# Replacements in a nanobody against a helix-turn-helix regulator

A methionine on a helix, followed directly by a pair of glutamates, marked the binding site on the target, a bacterial helix-turn-helix transcriptional regulator. The binder was a nanobody. All structures and binding effects described here were computed, and none was measured.

Target sequence: MLFCVAMKPYSHPEPQDVTLPTVMQALSDPCRIEILRALMEEGELACGDIPLDISKATRSHHFAVLREAGLVLTRTEGTRCMTSVRTEEMEKRFPGLLDLVMREKAKKTGKKPAAKSL

Starting nanobody: QVQLQESGGGLVQAGGSLRLSCTTSGFSVKSANLSWFRQAPGEEREFVGAIFMLGGTTDYADSVKGRFTISRDNAKNTFYLQMNSLKTEDTAVYYCAKGGYSTDSGDRSEFKYWGQGTQVTVSS

Predicted structure:
């Protein structure tokens, strides 16, 4: 069963057209936070691969909200919808935002010291 | 499916330069942390450097700072390791490895996805 409709390319807003209130609204839901966190750890996932206990319709809505807020990019791969975080564009537009999203679960920001001996 | 493949290795004289490529599929190069490691014969894989998804910042092992530069090209789905001022001690098999936001870039045990490696040999 197709998780999302893959019949046409998704459209994505230009970073300069995204407002802070729109981004904050997209981040005001714990499921959308969990989606972003999973994508930040895995890089790119099929929309159905993120383990959320929600209906298919609710899942599709969450991805659409994230996409319209400029936070994620969705591309089709055959019959699957593959999603990733627009990390470079969002970090340039809203510095520190994605670090804030990750901070509650992450012990580190993904930046590590040079290979120091322990 | 995540895949990484290194290329661009070869034989080069000390003081020379070489650029390695890590061609990827199954993820966006802008949405992953990537580390370069190297392994000399009889040694464990050691950290060389990393490029981070947020801001594209980089970090390097002390032994290569100022000589090596990591970059990425989204259009080609590729990461690069530019190696300048090569020394004989840089001789190794070089690997790229994909991590997530929380992956410790210098801890080889935290990486699940690796390339097959490319040999770099620096002659005196």

Numbering runs sequentially along each chain and follows no antibody scheme. At the start, the binder's M53 and L54 in CDR2 and Y101 in CDR3 surrounded that methionine, target M40, while CDR1 lay against target G43, T87 and E88. Each variant was built on the best design so far, called the reference, and compared with it.

## G100H

The G100H variant's predicted grip on the target was far looser than before. This CDR3 glycine had only grazed target M40 and E41, and with histidine the nanobody could not be placed reliably. A ring may not have fitted where there had been no side chain.

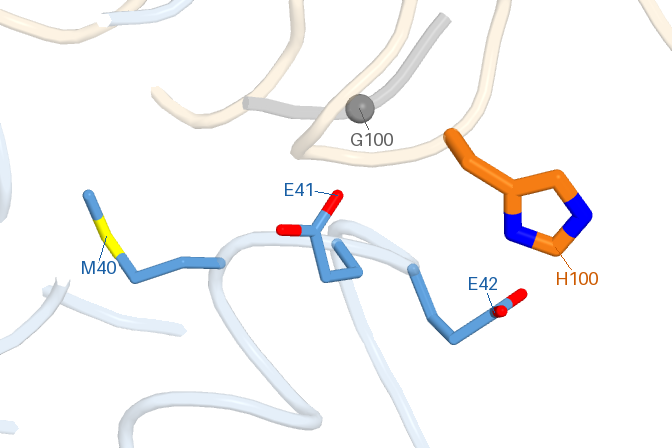
G100H laid onto the reference pose near target M40, E41 and E42, with the old side chain gray, the new one orange and target residues blue. In every panel, a dashed line is a polar contact in that particular model; some don't hold up in repeat predictions, and the text doesn't count them.

## D104L and S105N

Set against the reference, the variant with D104L and S105N showed far inferior predicted binding. Neither CDR3 residue had kept a steady contact with the target, and the variant had no dependable pose. The contacts did not explain the loss, nor could either replacement be blamed alone.

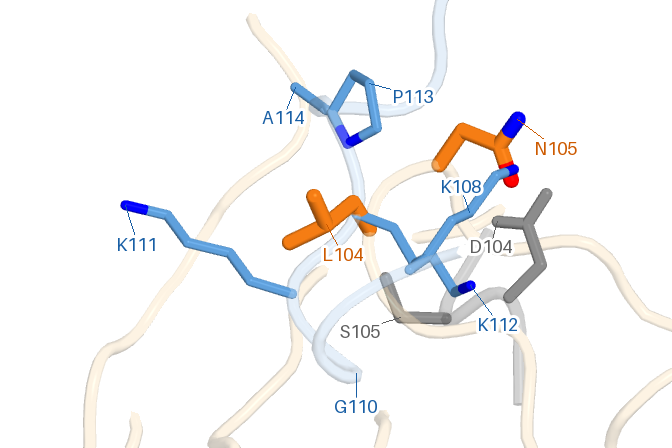
D104L and S105N laid onto the reference pose near target K108 and G110 through A114.

## S31N

The bottom line on S31N was improved predicted binding. In CDR1, serine had rested against target G43. Asparagine kept that contact and added hydrogen bonds to target T87 and the backbone of V85, a strand residue, although binder K30 lost its salt bridge to target E88. The longer side chain, with an amide that both donates and accepts hydrogen bonds, probably suited this polar patch. The variant became the reference.

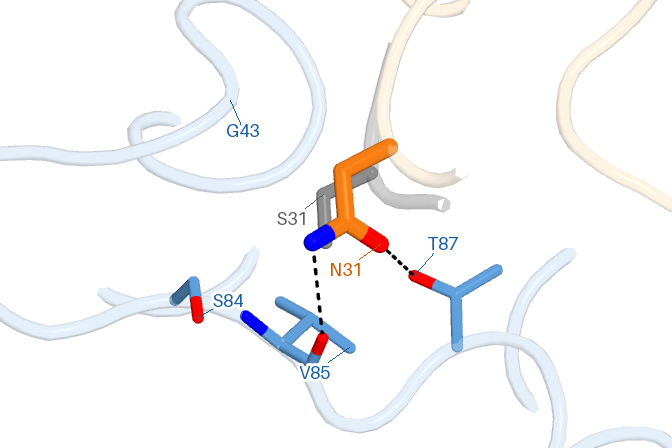
S31N beside target G43, S84, V85 and T87.

## G100K

The predicted effect of G100K on binding was strongly unfavorable. Glycine's faint touch on target M40 and E41 gave way to a complex too uncertain to interpret. Lysine might seem a natural partner for the nearby glutamates, but room or backbone flexibility apparently mattered more than charge.

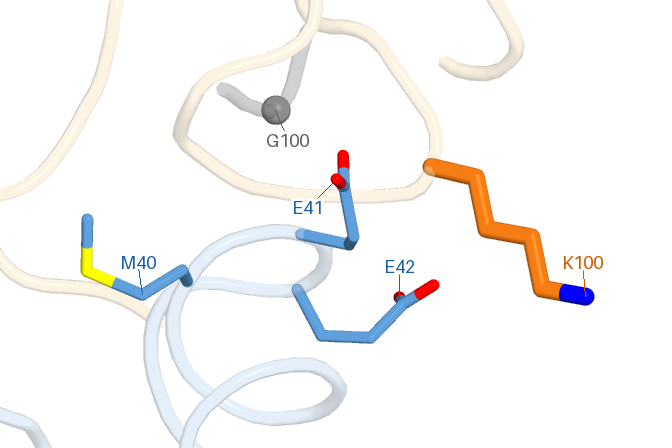
G100K laid onto the reference pose near target M40, E41 and E42.

## G106T

By the model's reckoning, the G106T variant was about as good a binder as the reference. Neither glycine nor threonine made lasting contact with the target from this CDR3 position, which may explain the tolerance. The replacement was not kept.

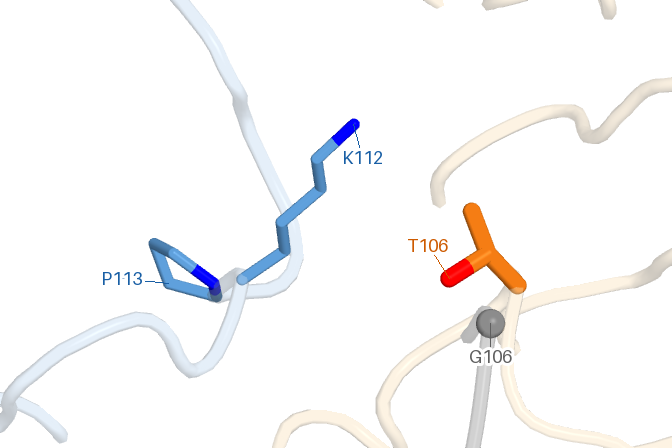
G106T with target K112 and P113.

## N31D

With N31D, the modelled grip became far looser. Asparagine had lain against target G43 and hydrogen-bonded to V85 and T87, whereas aspartate yielded no trustworthy pose. The two are similar in shape, but aspartate's charged side chain cannot donate a hydrogen bond. That loss, or repulsion from an acidic surface, could account for the result.

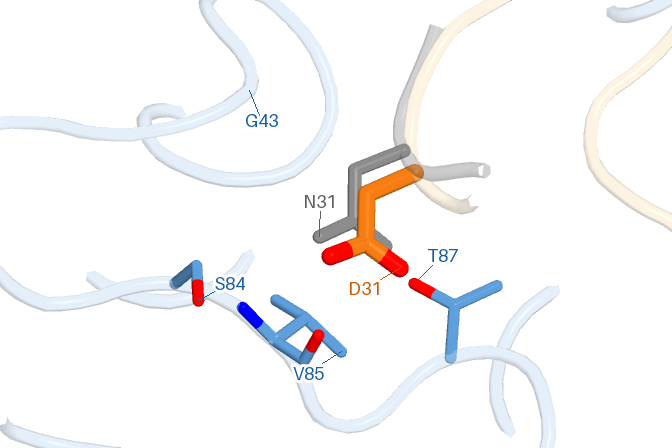
N31D laid onto the reference pose near target G43, S84, V85 and T87.

## K30S and S105V

Compared with the reference, the variant carrying K30S and S105V was superior in predicted binding. In CDR1, K30 had by now only brushed target T87 and E88, while the smaller serine settled against E88 and the pose shifted. Position 105 in CDR3 made no steady contact as either serine or valine. Although the visible change was in CDR1, no variant separated the two effects. Both replacements entered the reference alongside S31N.

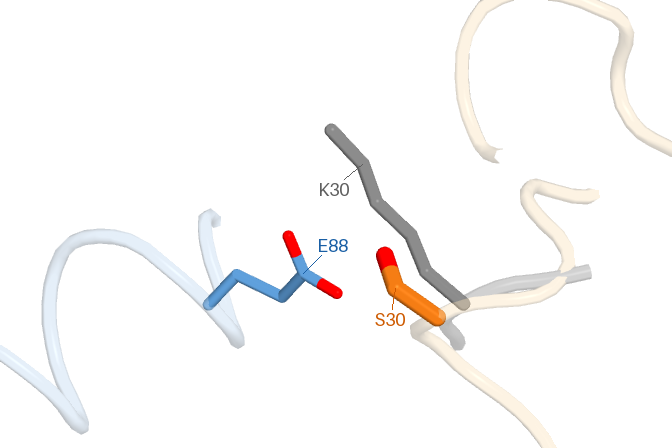
K30S beside target E88.

## G99A

For G99A, the prediction came down to poorer binding. Neither residue engaged the target steadily from this CDR3 position, so the contacts offered no explanation. Glycine may have allowed a loop shape that alanine disfavored.

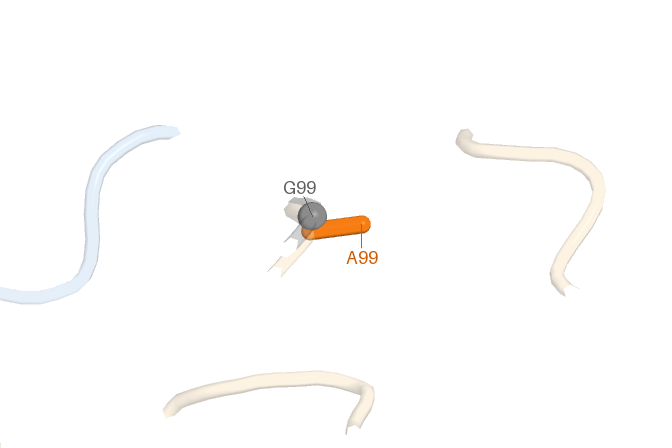
G99A, with no target residue close enough to be drawn.

## L54F

The computed call on L54F was strongly unfavorable for binding. In CDR2, leucine had nestled against the target's helical residues M40, L98 and D99. Phenylalanine reached all of these and target T87 too, and binder K112 gained a salt bridge to target E42. However, binder S30 and N31 lost their packing on target E88 and G43, respectively, and framework R72 lost its salt bridge to E88. The larger ring seemed to fit at the expense of the surrounding interface.

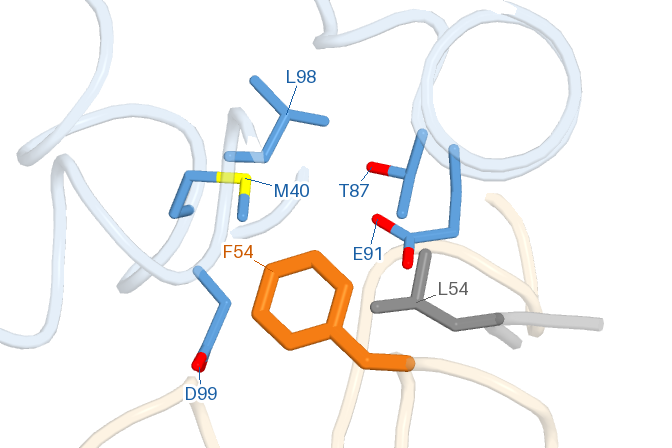
L54F among target M40, T87, E91, L98 and D99.

## K98E

The model rated the K98E variant a far weaker binder than the reference. Lysine at the base of CDR3 had hydrogen-bonded to the backbone of target E42, and with glutamate no convincing arrangement emerged. The likely cause was trading a donor for a negative charge beside target E41 and E42.

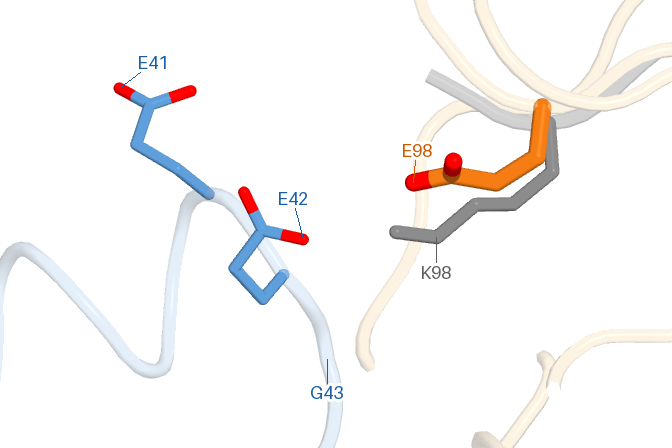
K98E laid onto the reference pose near target E41, E42 and G43.

## G100R

The G100R variant was predicted to hold the target more loosely. Where glycine had scarcely met target M40 and E41, arginine lay against E41 and formed salt bridges with E41 and E42. Binder Y101 also gained packing on E41. In exchange, binder K98 lost its hydrogen bond to target E42, and binder S30 and R72 lost their contacts with target E88. As with histidine and lysine, a large side chain here appeared disruptive, even when it found partners of its own.

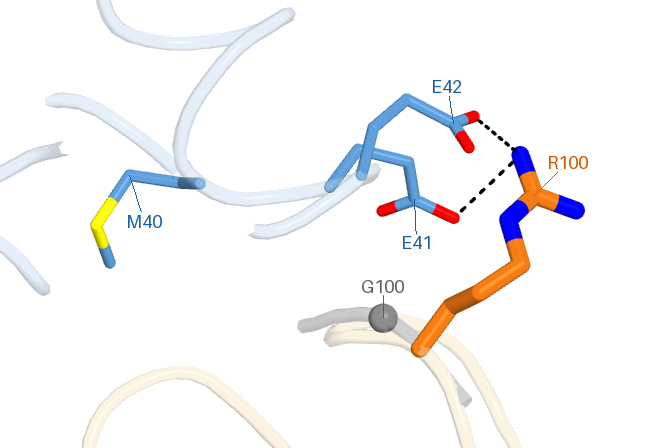
G100R beside target M40, E41 and E42.

## L54H

Next to the reference, the L54H variant's computed binding was far inferior. Histidine exchanged leucine's packing on target M40, L98 and D99 for packing on E91 and hydrogen bonds to E91 and D99. Binder S30 and framework N74 also lost their contacts with target E88. Together with L54F, this suggested that the patch suited a branched aliphatic side chain better than a flat ring, polar or not.

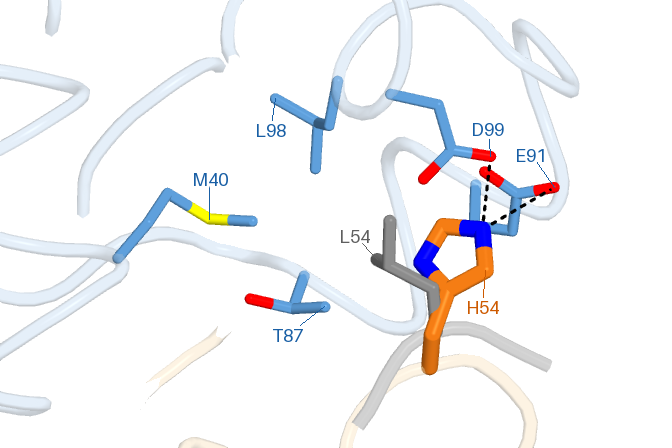
L54H among target M40, T87, E91, L98 and D99.

## N31S

The upshot of N31S was poorer predicted binding. This time serine retained the hydrogen bonds to target V85 and T87, but it lacked asparagine's packing on G43, and binder S30 and R72 lost their hold on target E88. Asparagine's advantage therefore probably went beyond those hydrogen bonds to how it seated CDR1.

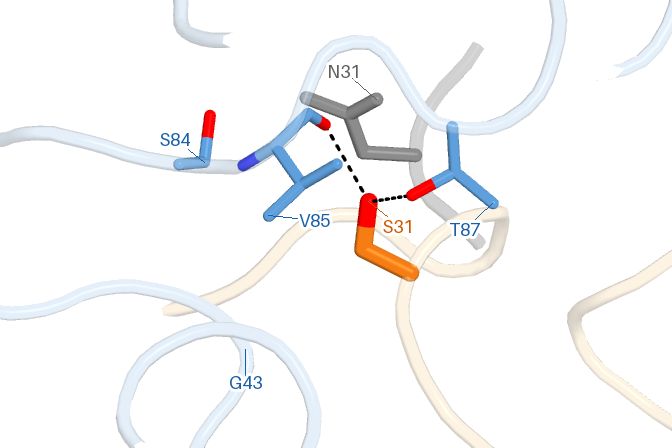
N31S beside target G43, S84, V85 and T87.

## S28P

S28P was judged favorable for binding in the prediction. Serine had made no lasting contact, whereas proline rested on target S84 in a strand. The pose shifted, and binder N31 gained a hydrogen bond to the backbone of target G43. Proline offers a small nonpolar surface and restricts the backbone, and either property could have helped position CDR1. This variant became the reference.

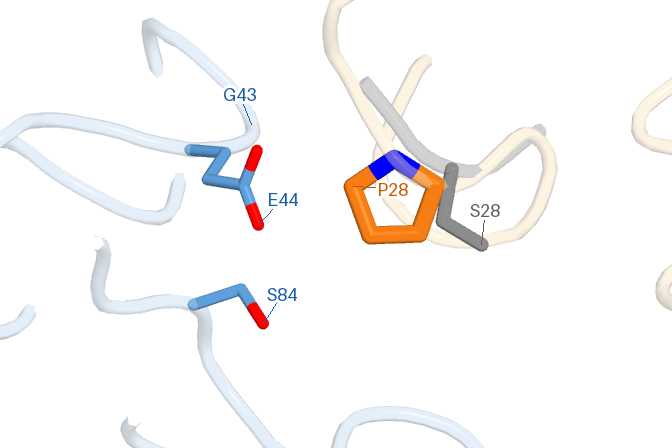
S28P near target G43, E44 and S84, with the previous binder laid onto the new pose.

## D59E

As modelled, the D59E variant bound about as well as the reference. The CDR2 aspartate had just skimmed target K111, and glutamate made no steady contact in a shifted pose. So marginal a contact probably contributed little, and D59 stayed.

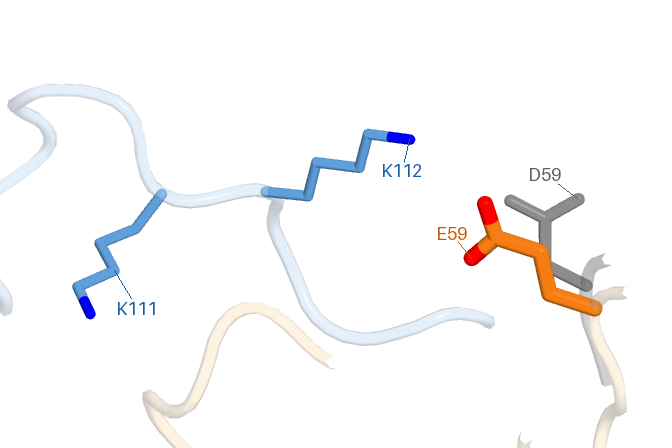
D59E with target K111 and K112.

## F52M

The F52M variant's expected grip was neither appreciably tighter nor looser. In CDR2, phenylalanine had lain along target K111, K112 and P113, while methionine kept none of these contacts and the pose shifted. Packing on this target loop seemed dispensable, but the reference retained F52.

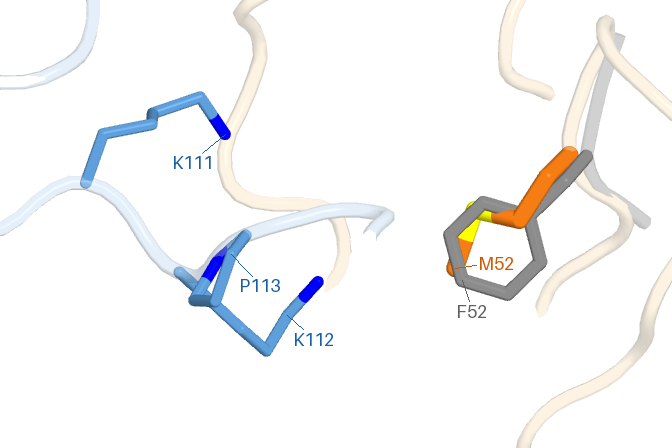
F52M with target K111, K112 and P113.

## E110N

Set beside the reference, the E110N variant was essentially indistinguishable in predicted binding. This CDR3 position had no steady target partner before or after, so its charge probably mattered little. The replacement was not carried forward.

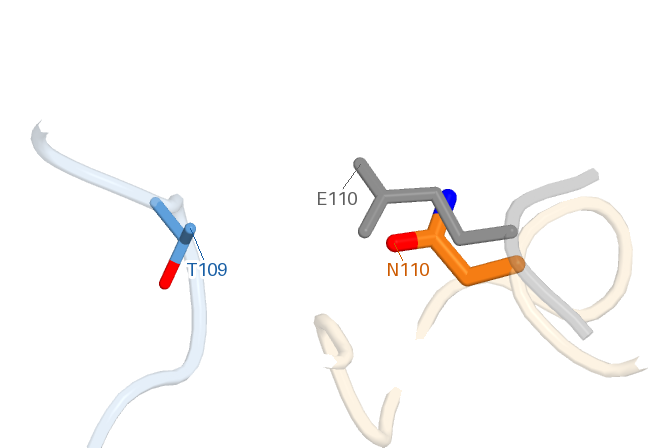
E110N with target T109.

## The design with S28P, K30S, S31N and S105V

The best design overall carried S28P, K30S, S31N and S105V. It was predicted to bind far better than the start, and its interface was modelled with confidence.

Final nanobody: QVQLQESGGGLVQAGGSLRLSCTTSGFPVSNANLSWFRQAPGEEREFVGAIFMLGGTTDYADSVKGRFTISRDNAKNTFYLQMNSLKTEDTAVYYCAKGGYSTDVGDRSEFKYWGQGTQVTVSS

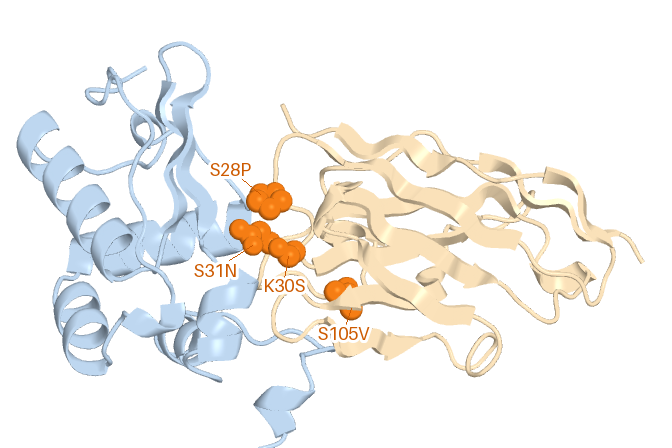
The whole final complex, with the target pale blue, the binder pale orange and the side chains that differ from the start as orange spheres.

## What this target wanted from a binder

The predictions favored nonpolar packing around target M40, supplied by binder M53, L54 and Y101, with leucine preferred at 54. Hydrogen bonds bordered this patch: binder Y101 bonded to target M40, E41 and D99, binder S102 to target E41, and binder K98 to the backbone of target E42. M53, Y101 and S102 were never replaced, so their importance was inferred from contacts alone.

In CDR1, the predictions favored proline at 28 against target S84 and a neutral amide at 31 linking target G43, V85 and T87. Target E88 was met by framework R72 and N74 and by a small serine at binder position 30, a replacement tested only together with S105V.

They disfavored rings at binder position 54, acidic side chains at 31 and 98, every tested replacement of G99 or G100, and D104L combined with S105N. Binder positions 52, 59, 106 and 110 tolerated the replacements tried. Overall, the predictions favored keeping the contacts around target M40, G43 and E88 intact together over adding a salt bridge or hydrogen bond at their expense.